Engineer: The target is UPF0235 protein BW33_00218 from Pseudomonadota, possibly a single domain of it: MSWFRWDGDDLILECHLQPAARSDDFAGLHGDRLKIRLTAPPVEGKANAYLMGFLAKAFGVSKSQVSLLSGELNRQKRVKICSPKKLPELPDLARPV

The starting minibinder is: MSLKELVEAAKEILKNKKGYDELVGNMDKVVKLFEKNGLASEFEEILASAVEAMAEVEGEDEDEDDKKFVEFFIEAAEKKAAQ

Analyst: All structures and changes in binding here are predictions, not measurements.

Engineer: The first candidate is M54->Y, in the binder's third helix, where the methionine rests against target A20. How does it fare?

Analyst: It scores below the starting design, which remains the current lead. No reliable binding arrangement emerges, so I can only infer that a broad, rigid ring fits this loop less well than flexible methionine.

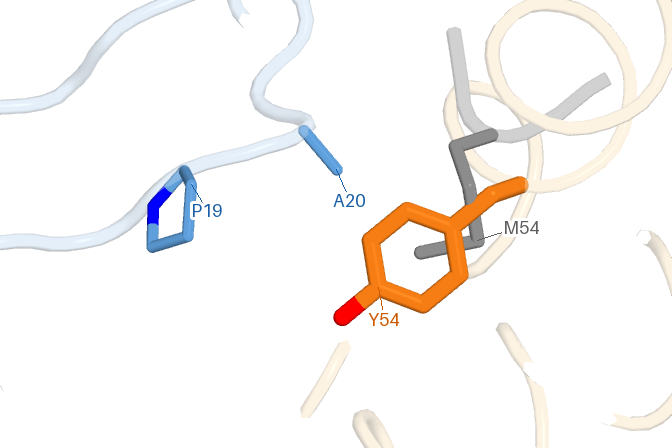
M54->Y beside target P19 and A20, with the old side chain gray, the new one orange and target residues blue. Here and below, any dashes link polar atoms that lie close in one sampled model; only those that persist from model to model count as bonds in the text.

Engineer: What about E44->T/L47->F, on the same helix? Binder E44 forms a salt bridge with target K46, and L47 lies against target P41, V43 and K46.

Analyst: The pair is predicted to be damaging and is dropped. The binder's placement becomes uncertain. Losing the charge pair or adding bulk could each be responsible.

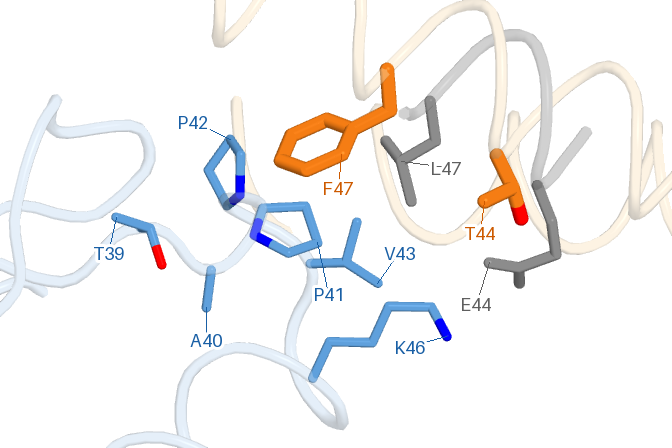
E44->T/L47->F with target T39 through V43 and K46.

Engineer: K67->E reverses a charge in the fourth helix, at a position with no lasting target contact.

Analyst: It is predicted to be tolerated, without a gain, so the current lead stands. The glutamate finds no partner either, which probably explains why the charge matters so little.

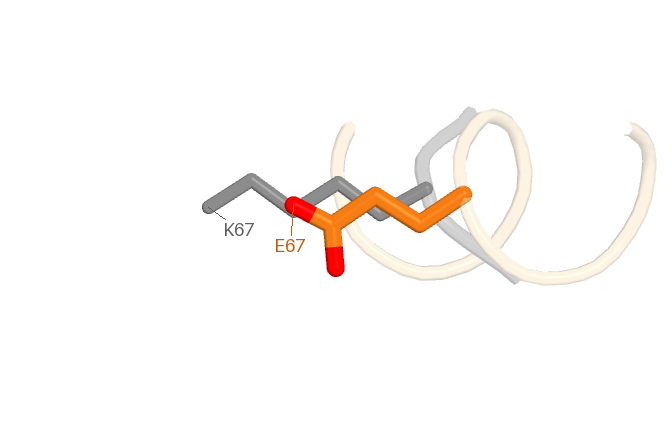
K67->E, with no target residue near enough to draw.

Engineer: And D21->I/L47->I? D21, in the second helix, sits against target L73, while L47 meets target P41, V43 and K46.

Analyst: This scores about level with the current lead and is not kept. I21 lies against target N74, and I47 retains only P41. Those leucine contacts may be partly dispensable, or the two changes may offset each other.

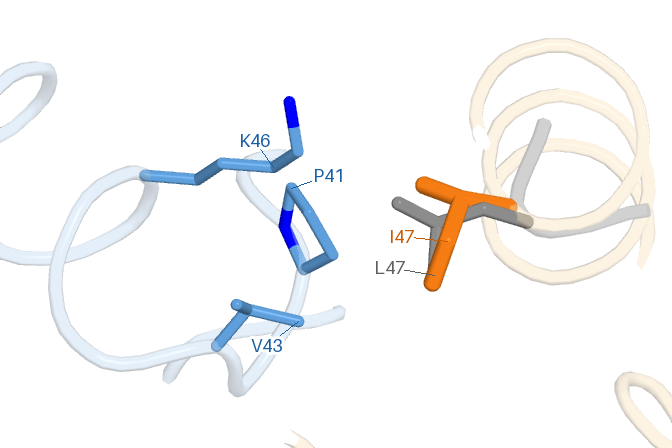
L47->I near target P41, V43 and K46.

Engineer: E44->D/D66->N alters two binder salt bridges, E44 to target K46 and, from the fourth helix, D66 to target R75.

Analyst: That is expected to be a much weaker binder, so we discard it. It has no dependable docked structure. Aspartate keeps the charge but shortens the reach, while asparagine removes the charge. Both bridges may suffer, and I cannot divide the blame.

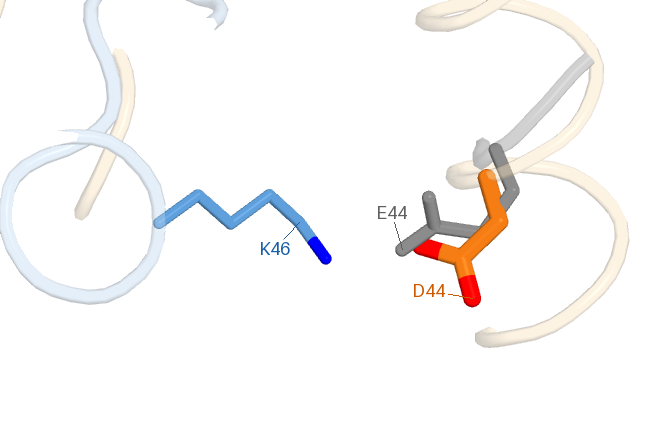
E44->D near target K46.

Engineer: How does L47->F do alone, replacing the leucine against target P41, V43 and K46?

Analyst: It is expected to hurt, and leucine stays. The docking is again unresolved. Since isoleucine appears acceptable in its paired candidate, the likely problem is the ring's size or shape.

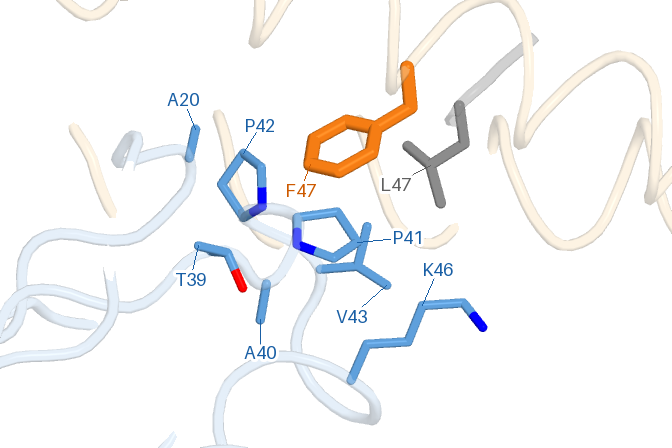
L47->F with target A20, T39 through V43 and K46.

Engineer: G25->R replaces a second-helix glycine that has no consistent contact with the target.

Analyst: This is predicted to be advantageous and becomes the current lead. The arginine only grazes target L73, which hardly explains the gain. Replacing flexible glycine may steady the helix.

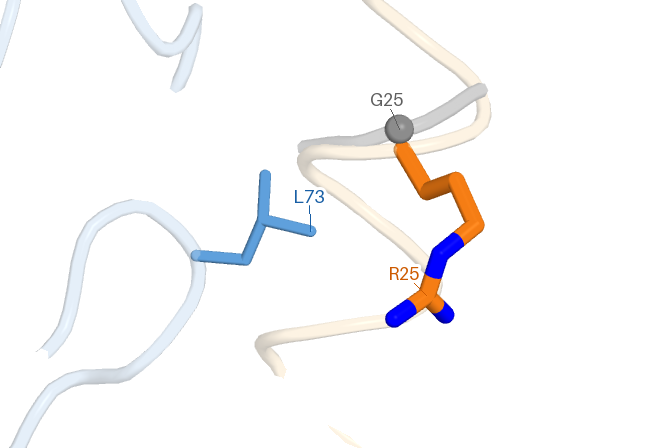
G25->R near target L73.

Engineer: Next is V51->M, in the third helix, where valine touches target P41.

Analyst: The score is essentially unchanged, so valine stays. Methionine reaches target A20 and A40 as well as P41, but the wider contact brings no predicted benefit in this design.

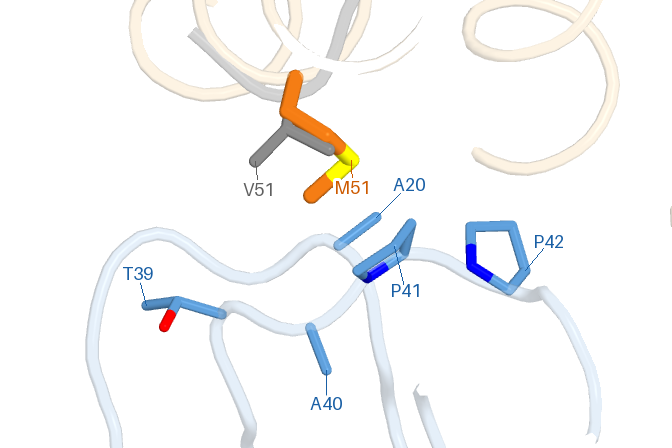
V51->M with target A20 and T39 through P42.

Engineer: What happens with L23->F? That second-helix leucine sits against target P42.

Analyst: It scores below the current lead and is set aside. Phenylalanine still touches P42, but binder V24 loses that proline and M54 loses target A20. The larger ring plausibly nudges its neighbors out of place.

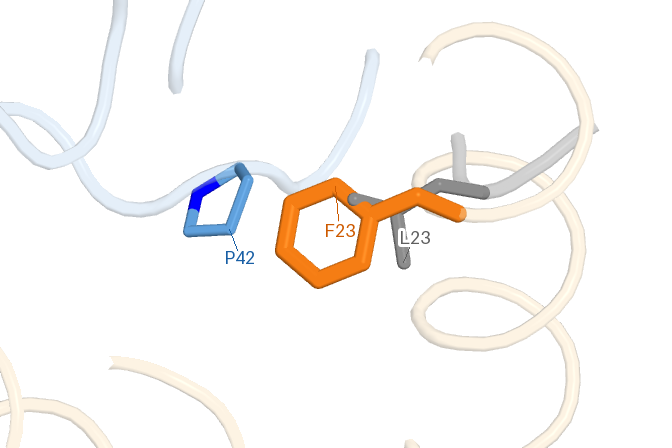
L23->F beside target P42.

Engineer: D21->E lengthens an acid that, in the current lead, only brushes target L73 and N74.

Analyst: It is expected to help, and we carry it forward. Glutamate settles against L73. Its extra methylene probably offers the leucine more nonpolar surface, and glutamate also suits helices better than aspartate does.

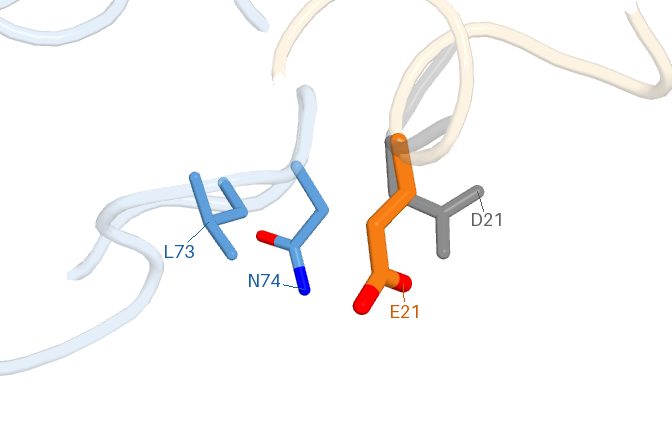
D21->E beside target L73 and N74.

Engineer: What about binder E44->I, at the salt bridge with target K46?

Analyst: It is predicted to be severely damaging, and glutamate stays. No trustworthy complex forms in the prediction. Isoleucine cannot pair with lysine, and this single change suggests that the bridge is central. The threonine and aspartate candidates fit a need for both charge and reach, though each carries a second change.

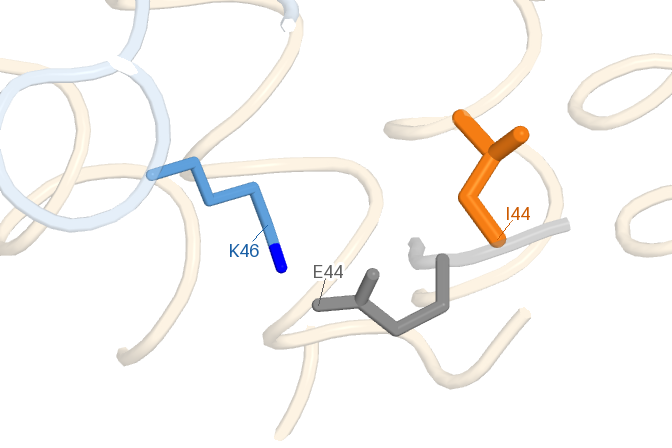
E44->I near target K46, with the variant overlaid on the earlier design's pose.

Engineer: V51->M comes up again, now with E21 in the binder. The valine still touches target P41.

Analyst: This time it scores above the current lead and replaces it. Methionine again spans target A20, A40 and P41, a nonpolar patch that should suit a long, adaptable side chain. The contacts don't explain the different outcome, so the benefit may depend on context.

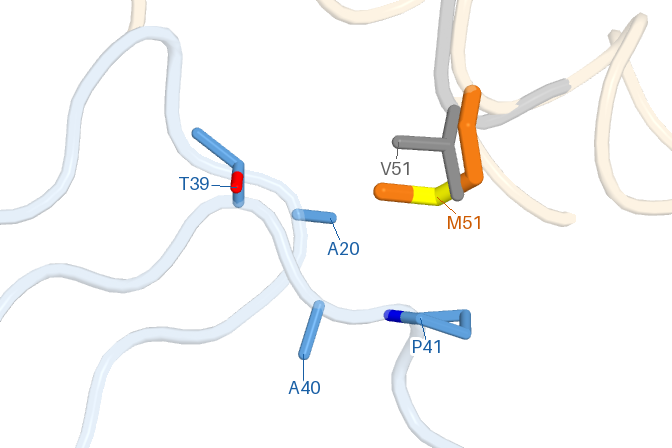
V51->M with target A20, T39, A40 and P41.

Engineer: D65->I changes a fourth-helix aspartate that only skims target Q18.

Analyst: That is expected to be a stronger binder, making it the current lead. Isoleucine rests on target A20, and binder E60, in a loop, gains a salt bridge to target R37. A hydrocarbon side chain probably covers the alanine better than an acid that prefers water.

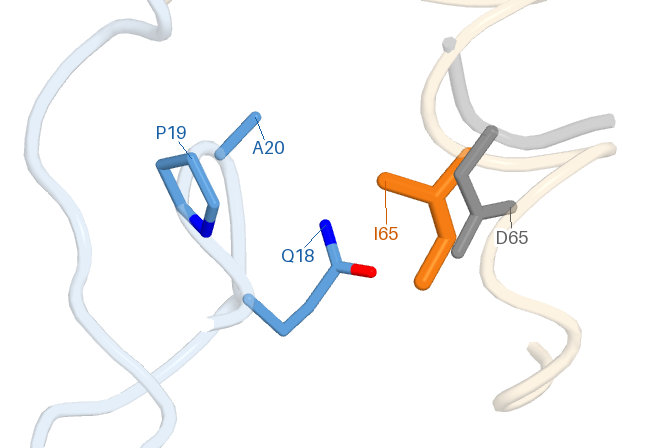
D65->I with target Q18, P19 and A20.

Engineer: And D28->N/F43->I? D28, in the second helix, lies close to the target's E44, which shares its negative charge. F43, in the third, has no regular target contact.

Analyst: Together they are predicted to be advantageous, and both are kept. N28 hydrogen-bonds to target E44, including its backbone, while I43 stays clear of the target. Binder V24, V31 and M51 gain contacts with target P42, V43 and T39, respectively. Binder L47 loses target P41 and V43, and A55 loses its backbone hydrogen bond to target R22. Turning repulsion into hydrogen bonding is an attractive explanation, but neither change is assessed alone.

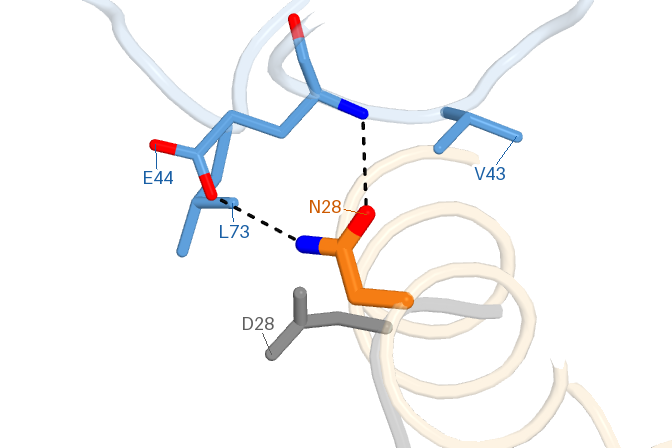
D28->N with target V43, E44 and L73.

Engineer: E62->P is in the fourth helix. The glutamate hydrogen-bonds to target H16, lies against H16, Q18 and R75, and forms salt bridges with K35 and R75.

Analyst: It is expected to hurt, so the current lead holds. Proline makes just a backbone hydrogen bond to R75. That probably cannot replace an acid serving two positive partners.

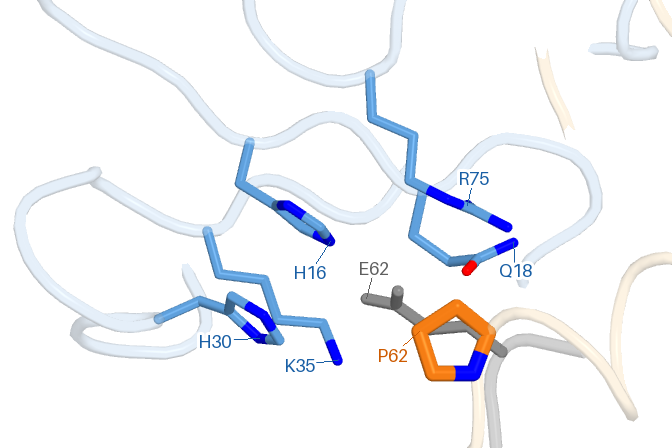
E62->P with target H16, Q18, H30, K35 and R75.

Engineer: How about M27->P/I65->D? M27, in the second helix, contacts target V43, and I65 covers target Q18 and A20.

Analyst: This scores far below the current lead and is rejected. Where the binder sits is no longer clear. Proline likely disrupts the helix, and aspartate undoes an earlier predicted gain, but their shares cannot be separated.

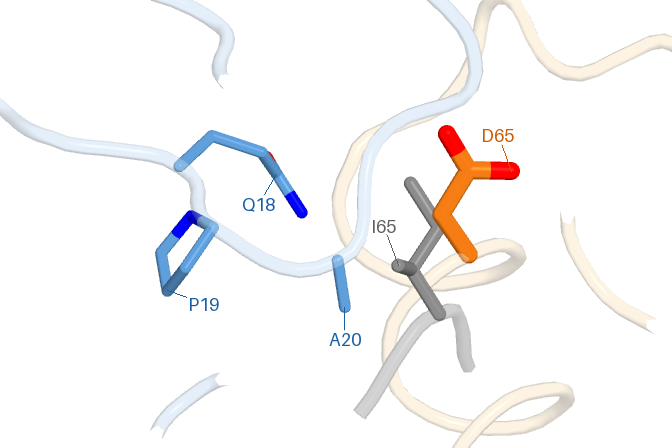
I65->D with target Q18, P19 and A20.

Engineer: Which design comes out best overall?

Analyst: The one carrying D21->E/G25->R/D28->N/F43->I/V51->M/D65->I. It scores far above the start, and its interface is predicted with confidence. Its sequence is: MSLKELVEAAKEILKNKKGYEELVRNMNKVVKLFEKNGLASEIEEILASAMEAMAEVEGEDEDEIDKKFVEFFIEAAEKKAAQ

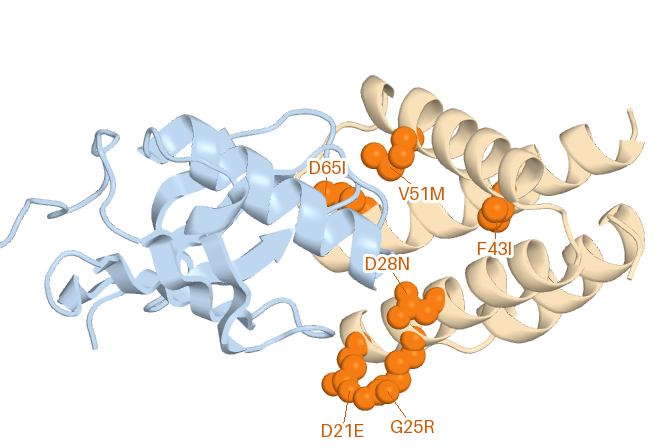
The final complex, with the target pale blue, the binder pale orange and side chains that differ from the start as orange spheres.

Engineer: So what does this target want from a binder?

Analyst: The predictions favor acids facing its positive residues, most clearly binder E44 at target K46 and binder E62 at K35 and R75. Binder D66 and E60 add bridges to target R75 and R37, though neither is changed alone. Opposite the target's own E44, a neutral hydrogen-bonding residue such as N28 appears suitable.

They also favor nonpolar cover over target A20 and A40 through V43, supplied by binder L23, V24, M27, V31, M51, M54, I65 and F69. Binder Y20 lies across target P19, N74 and R75, while the longer side chains E21 and R25 reach target L73.

By these predictions, avoid new aromatic rings at binder positions 23, 47 and 54, loss of the glutamates at 44 and 62, a return to glycine at 25 or aspartate at 65, and probably proline within the second helix.